Designing a minibinder for ribonuclease VapC

How can a small protein hold on to a helical surface where oily side chains lie among charged ones? This site on the bacterial ribonuclease VapC mixes leucine, alanine and methionine with arginine, aspartate and glutamate, and charged groups are costly to bury without a partner.

Target sequence: MRAVFADTSYWLALLISKDSLHRKARALSESLRNARVITSEMVLAELLNDCSHRGAALRRTAVLMIGDLRRKMEVLIVPQTSVQFREALSLYEQRDDKRWSLTDCASFQIMRRDRMTQALTHDRHFEQAGFQALLRG

Starting binder, 68 residues: MKEVLKVSDKITFTKEDLKNPKKAVEIAKNMLDYLGSGIDPEIKKQFKKLIKAGKKAIKEQEKKEKKQ

Predicted structure:
Amino acid sequence: MRAVFADTSYWLALLISKDSLHRKARALSESLRNARVITSEMVLAELLNDCSHRGAALRRTAVLMIGDLRRKMEVLIVPQTSVQFREALSLYEQRDDKRWSLTDCASFQIMRRDRMTQALTHDRHFEQAGFQALLRG
Amino acid sequence: MKEVLKVSDKITFTKEDLKNPKKAVEIAKNMLDYLGSGIDPEIKKQFKKLIKAGKKAIKEQEKKEKKQ
Repeated sequence: MRAVFADTSYWLALLISKDSLHRKARALSESLRNARVITSEMVLAELLNDCSHRGAALRRTAVLMIGDLRRKMEVLIVPQTSVQFREALSLYEQRDDKRWSLTDCASFQIMRRDRMTQALTHDRHFEQAGFQALLRG
Repeated sequence: MKEVLKVSDKITFTKEDLKNPKKAVEIAKNMLDYLGSGIDPEIKKQFKKLIKAGKKAIKEQEKKEKKQ
């Protein structure tokens, strides 16, 4: 079964119908019926932080969306651990020539560990790290 | 109406969500957009009913405020 990593920009695009990428994110979501979607607690934390300032309704909708994701068999939310934090921090320190966030670094480590090559993201940092950014193409 | 509204087996609105009809309508519309065209028709019907009821409640609230 094919696995793809889902980044913050993908979740935001699904959540916000007025987002310029909403239609593309919907189409990708529907095309992924037989794929596993991997995301992380760090990505979801980033999503919720971004939604904190977008109004009470969207803030609540983001919580409801996460509840939906937690019950889906095809979605895996990688829990945050001290080991994952330290590995992300090590990559963050090593690549001081890049503008990769800690969340980016954590995502790349998950993708490398699990041999994923495709990400549901518009973030060019994923391409810089050698992955395919499905929302860019 | 003031109870926890279970829209599907897997999606539940709380009493707090339902106390503000403008917020409830917006949440329901956002959830419909997130769930997309592949949504179970029965679930879609429940969201549409929630939106219709919320819009009616908004109009009644505005009518009461105009009497003042």

All structures and binding outcomes here come from computation, and none is measured. Each design makes substitutions in the binder and is compared with the baseline, the best design so far. Target residues are always labelled as such.

1. Q: Is K10A with D17N harmful or helpful? A: Very harmful, the prediction suggests. In the baseline, loop residue K10 lies against the like-charged target R71, and D17, in the first helix, forms a salt bridge with target R60. The variant cannot be placed reliably on the target. Losing the charge that pairs with target R60 is a plausible cause, though the effects of the two substitutions cannot be separated.

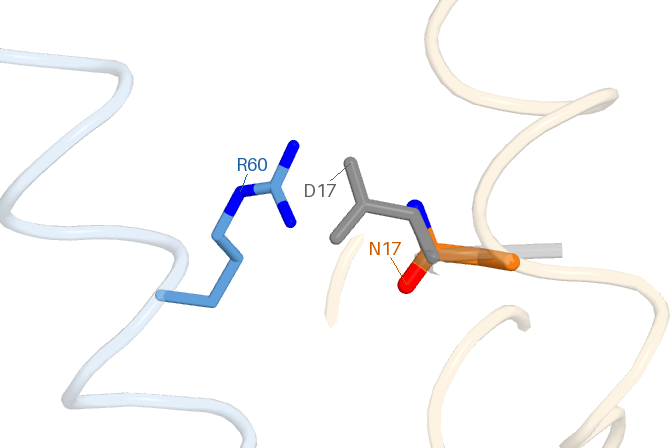
D17N is shown beside target R60, with the old side chain gray, the new one orange and the target residue blue. Here and below, any dashes link polar atoms that lie close in one sampled model; the text follows the consensus of the predictions, so the two can differ.

2. Q: If the K10D variant were made, would it lose grip on the target? A: No, its predicted grip stays about the same, so the baseline stands. Aspartate leaves target R71 and rests against target G67. Reversing the charge should remove a repulsion, but no salt bridge forms, which may be why nothing is gained.

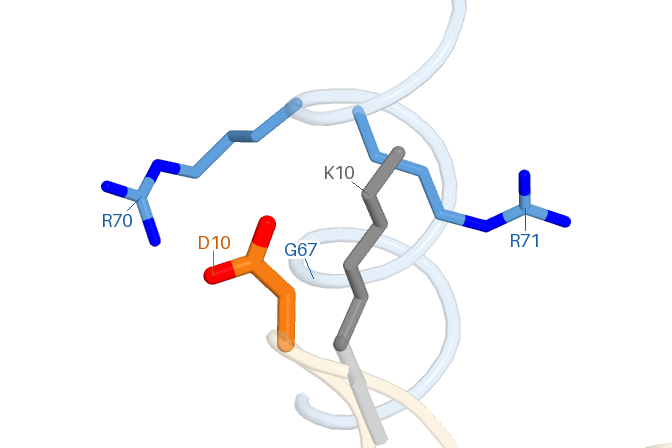
K10D is shown with target G67, R70 and R71, the old binder laid onto the new pose.

3. Q: What is the verdict on K10Y with M31N: a help, a hindrance or neither? A: A large hindrance to modelled binding. K10 originally touches target R71, while M31, in the second helix, lies against target T61 and L64. No dependable complex emerges for the variant. A short, polar asparagine probably suits that largely nonpolar patch poorly, although the tyrosine may share the blame.

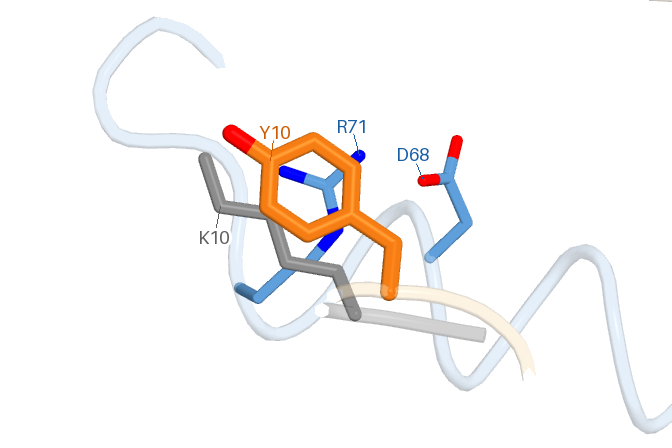
K10Y is shown near target D68 and R71, the variant laid onto the earlier pose.

4. Q: The variant with E26D and A28M binds about as well as the baseline: true or false? A: False; it is predicted to bind far worse. Both positions are in the second helix, where E26 touches target A57 and A28 has no lasting target contact. The variant's placement is uncertain. Aspartate may be too short to keep the contact, or the larger methionine may disturb the binder's own fold.

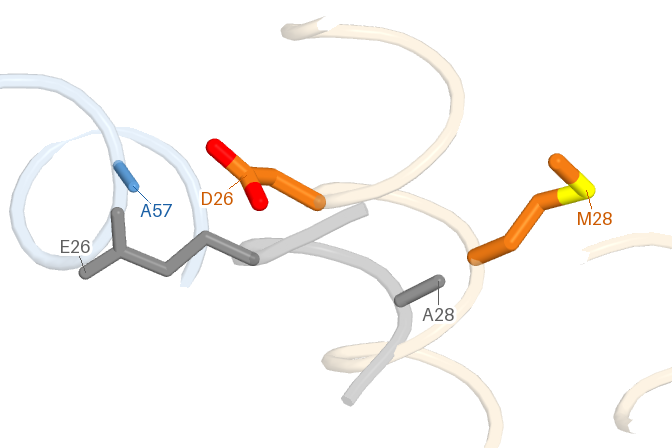
A28M and E26D are shown with target A57, the variant laid onto the earlier pose.

5. Q: Does N30F with Y34Q harm or help? A: It harms computed binding severely. In the second helix, N30 hydrogen-bonds to target T61. Y34 nestles against target L14, M65 and D68, with a hydrogen bond to that aspartate and a backbone hydrogen bond to target R26. The variant finds no convincing fit. Either substitution could explain this: phenylalanine lacks asparagine's hydrogen-bonding amide, and glutamine lacks tyrosine's broad ring.

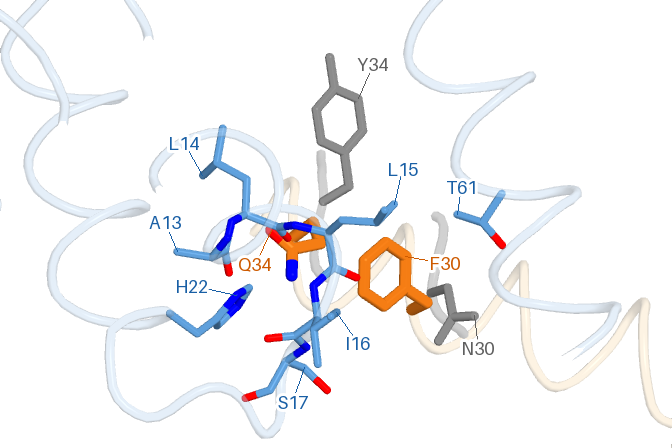
Y34Q and N30F are shown with target residues including L14, H22 and T61, the variant laid onto the earlier pose.

6. Q: Would S37N loosen the binder's grip? A: No, the expected grip is about the same, and serine stays. Loop residue S37 hydrogen-bonds to target E30, whereas asparagine only grazes it. That bond therefore seems to contribute little, perhaps because water can replace it.

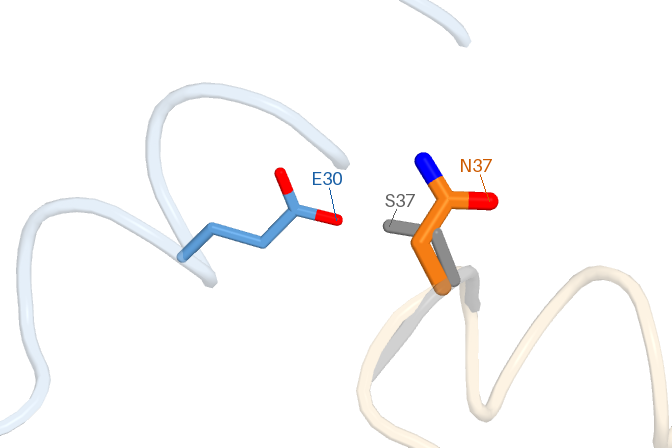
S37N is shown beside target E30.

7. Q: Is D17P with N30R a help, a hindrance or neither? A: A major hindrance, by prediction. The substitutions remove the side chains that form the salt bridge to target R60 and the hydrogen bond to target T61, and no trustworthy arrangement results. Proline may also strain the first helix, while arginine brings bulk and positive charge toward an arginine-rich surface. Their separate costs are unknown.

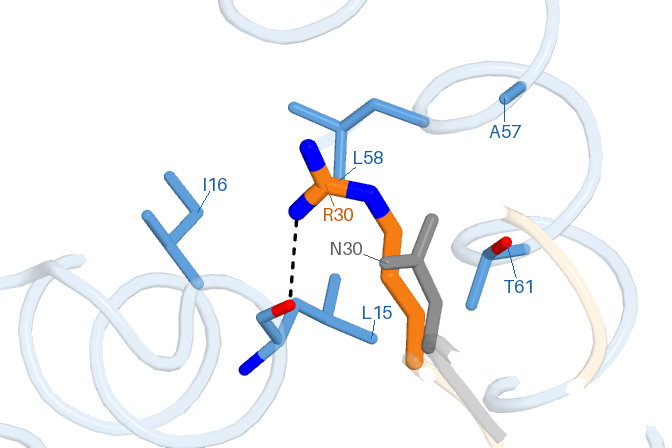
N30R is shown with target L15, I16, A57, L58 and T61.

8. Q: L5F with T12V leaves binding about equal to the baseline: true or false? A: False; the variant is predicted to bind better and becomes the baseline. Position 5, in the first strand, has no persistent target contact before or after. In the second strand, T12 only brushes target R60 and L64, while V12 makes a backbone hydrogen bond to target R60. Valine favors strands and may steady the backbone for this bond, though F5 could help from within the binder.

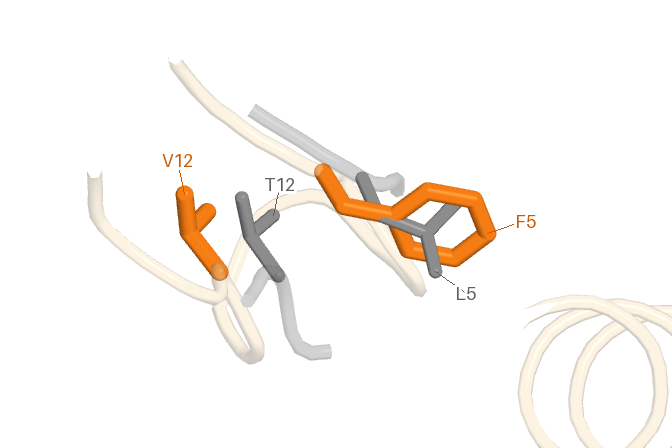
T12V and L5F are shown, with no target residue close enough to draw.

9. Q: Is D17E with Y34H harmful or helpful? A: Very harmful, according to the model. The baseline has D17 paired with target R60 and Y34 against target L14, M65 and D68, but the variant's contacts cannot be assigned with confidence. Glutamate keeps the charge and histidine keeps a ring, so exact reach or shape appears to matter at one or both positions.

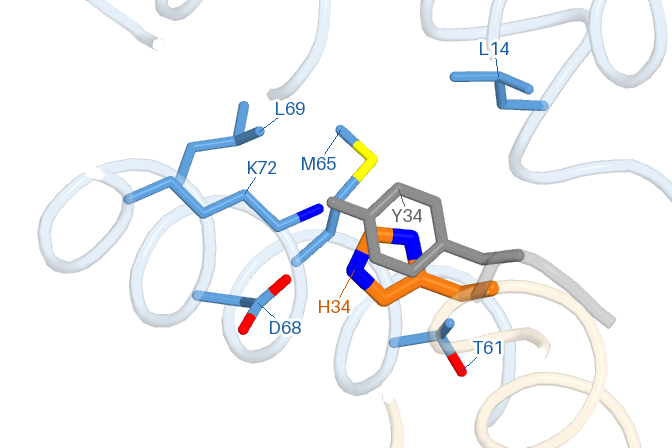
Y34H is shown with target L14, T61, M65, D68, L69 and K72.

10. Q: Would a variant with I27V and I43T lose grip? A: No, its computed grip tightens, and both substitutions join the baseline. In the second helix, V27 keeps isoleucine's contacts with target A57 and R60, and the binder's K23 now also reaches that arginine. In the third helix, T43 gives up a faint contact with target R71. The smaller valine may let its helix settle closer, but neither substitution is tested alone.

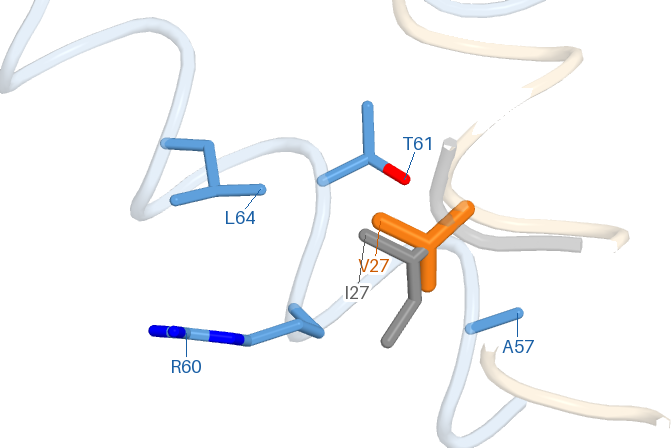
I27V is shown with target A57, R60, T61 and L64.

11. Q: How should F13M be judged: help, hindrance or neither? A: A serious hindrance to predicted binding. F13, in the second strand, only skims target L64 in this baseline, yet methionine leaves the binder without a well-defined position on the target. So light a contact does not explain the loss. The rigid ring may help hold the binder's own structure in shape.

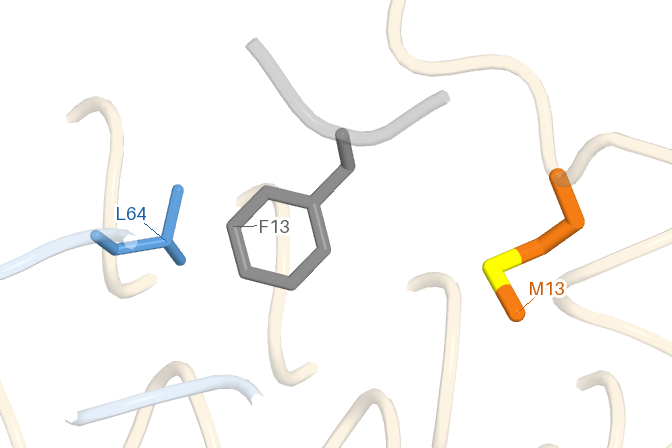
F13M is shown beside target L64, the variant laid onto the earlier pose.

12. Q: The D33L variant and the baseline bind about equally: true or false? A: False; modelled binding is far worse. D33, in the second helix, touches and hydrogen-bonds to S17 in a target loop. Leucine's side chain cannot form that bond, and the variant yields no reliable complex. A small polar or acidic group seems better suited here.

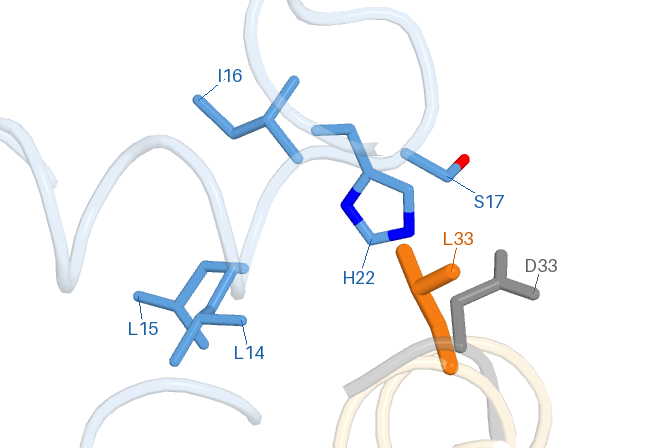
D33L is shown with target L14, L15, I16, S17 and H22, the variant laid onto the earlier pose.

13. Q: Does L35N with G36E do harm or good? A: Considerable harm, in the prediction. At the end of the second helix, L35 makes a backbone hydrogen bond to target R26, whereas N35 merely brushes target S29, D68 and K72. Loop position 36 grazes target R26 either way. Hydrogen bonds also disappear from D33 to target S17, Y34 to target R26 and S37 to target E30, although D33 gains a backbone bond to target R26. Losing leucine's bulk or glycine's flexibility may reshape this whole stretch.

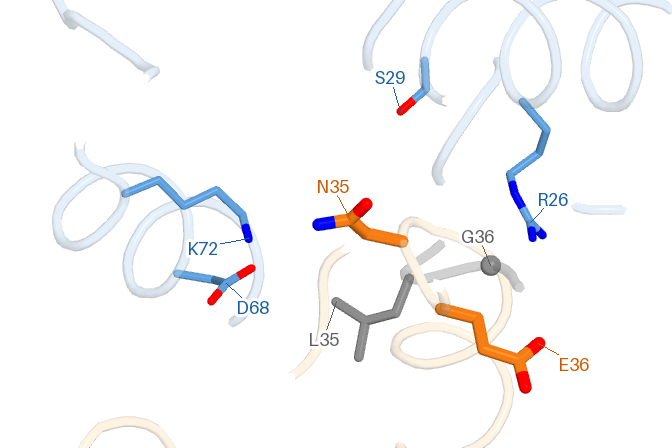
L35N and G36E are shown with target R26, S29, D68 and K72.

14. Q: Would T14R with E26M cost the binder some grip? A: Yes, its grip is expected to loosen. Loop residue T14 lightly touches target R60, while R14 makes no lasting contact. M26 rests against target A57, as glutamate does. These small differences explain little, but both substitutions make the binder more positive, which may be unfavorable near the target's arginines.

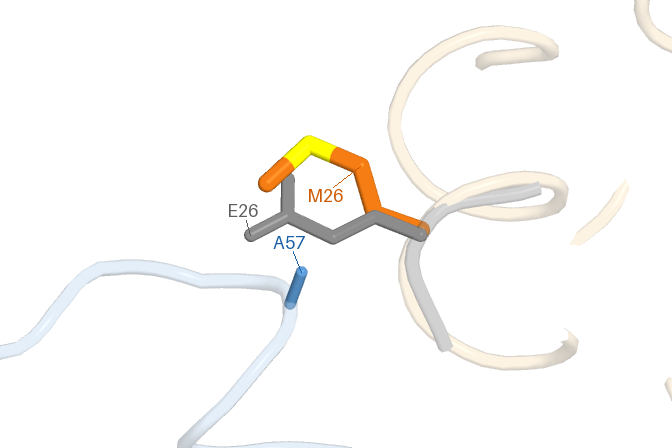
E26M is shown beside target A57.

15. Q: What is the verdict on K10H: help, hindrance or neither? A: A help to predicted binding, and it enters the baseline. Lysine simply lies against target R71, whereas histidine keeps that contact and adds a hydrogen bond to it. Histidine is mostly uncharged and can accept a bond from arginine. Since aspartate brings no gain in design 2, the benefit probably comes from this fit more than from removing a positive charge.

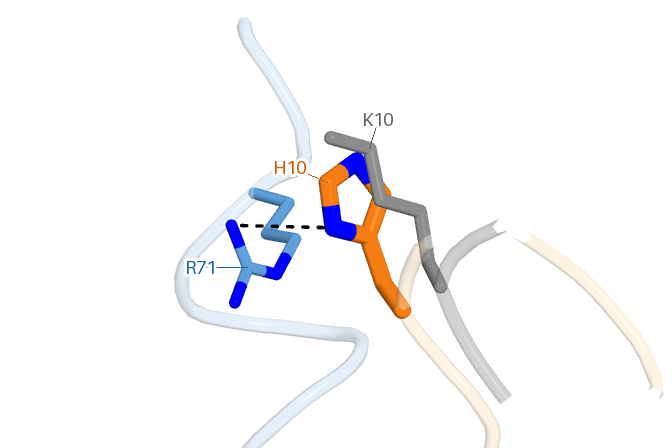
K10H is shown beside target R71.

16. Q: T14G with D33L matches the baseline for binding: true or false? A: False; computed binding is worse. Glycine loses threonine's faint contact with target R60 and may loosen the loop. D33 touches target S17 in this baseline without a hydrogen bond, while L33 spreads across target I16, S17 and H22. Wider contact does not rescue the pair. Together with design 12, this suggests that aspartate offers something beyond that bond, perhaps its charge.

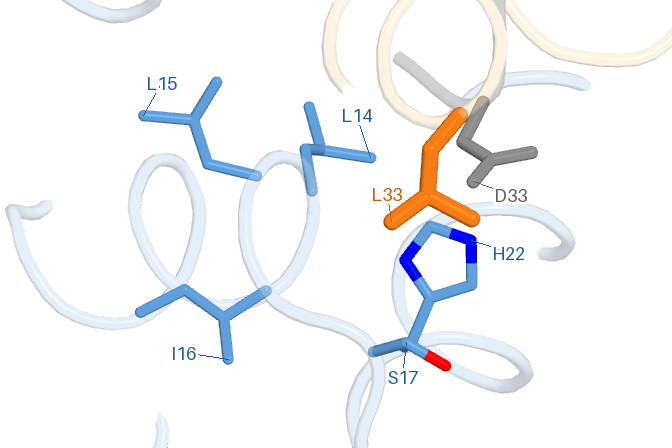
D33L is shown with target L14, L15, I16, S17 and H22.

The best overall is design 15, which carries L5F, K10H, T12V, I27V and I43T and is predicted to bind far better than the starting binder, with a confidently modelled interface.

Final sequence: MKEVFKVSDHIVFTKEDLKNPKKAVEVAKNMLDYLGSGIDPETKKQFKKLIKAGKKAIKEQEKKEKKQ

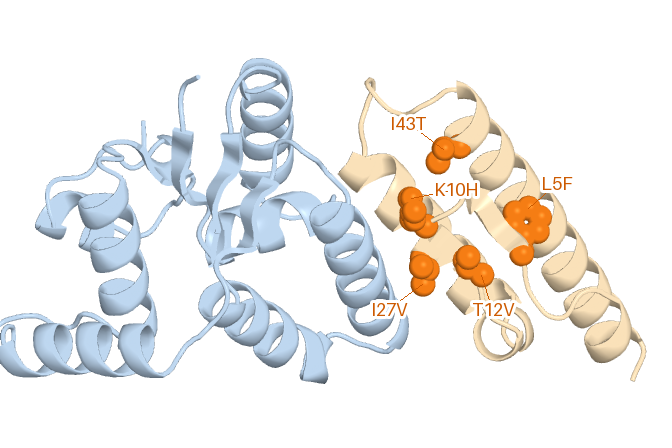
The final complex is shown with the target pale blue, the binder pale orange and the side chains that differ from the start as orange spheres.

What does this target want from a binder? The predictions favor a second helix that combines nonpolar packing with well-placed hydrogen bonds. It presents a compact V27 to target A57 and R60, the N30 amide to target T61, a nonpolar M31 to target T61 and L64, and the Y34 ring and hydroxyl to target L14, M65 and D68. They also favor partners for the target's arginines: an acidic D17 and a backbone bond from V12 for target R60, and a hydrogen-bonding H10 for target R71. Apart from H10, these preferences rest on contacts and paired substitutions.

Single substitutions support keeping the aromatic F13 and the acidic D33, while position 37 accepts serine or asparagine. The predictions argue against polar replacements for M31 or L35, smaller side chains in place of Y34, remodelling the turn at G36, and making the binder more positive near target A57 and R60, although each of these is tested only alongside another change.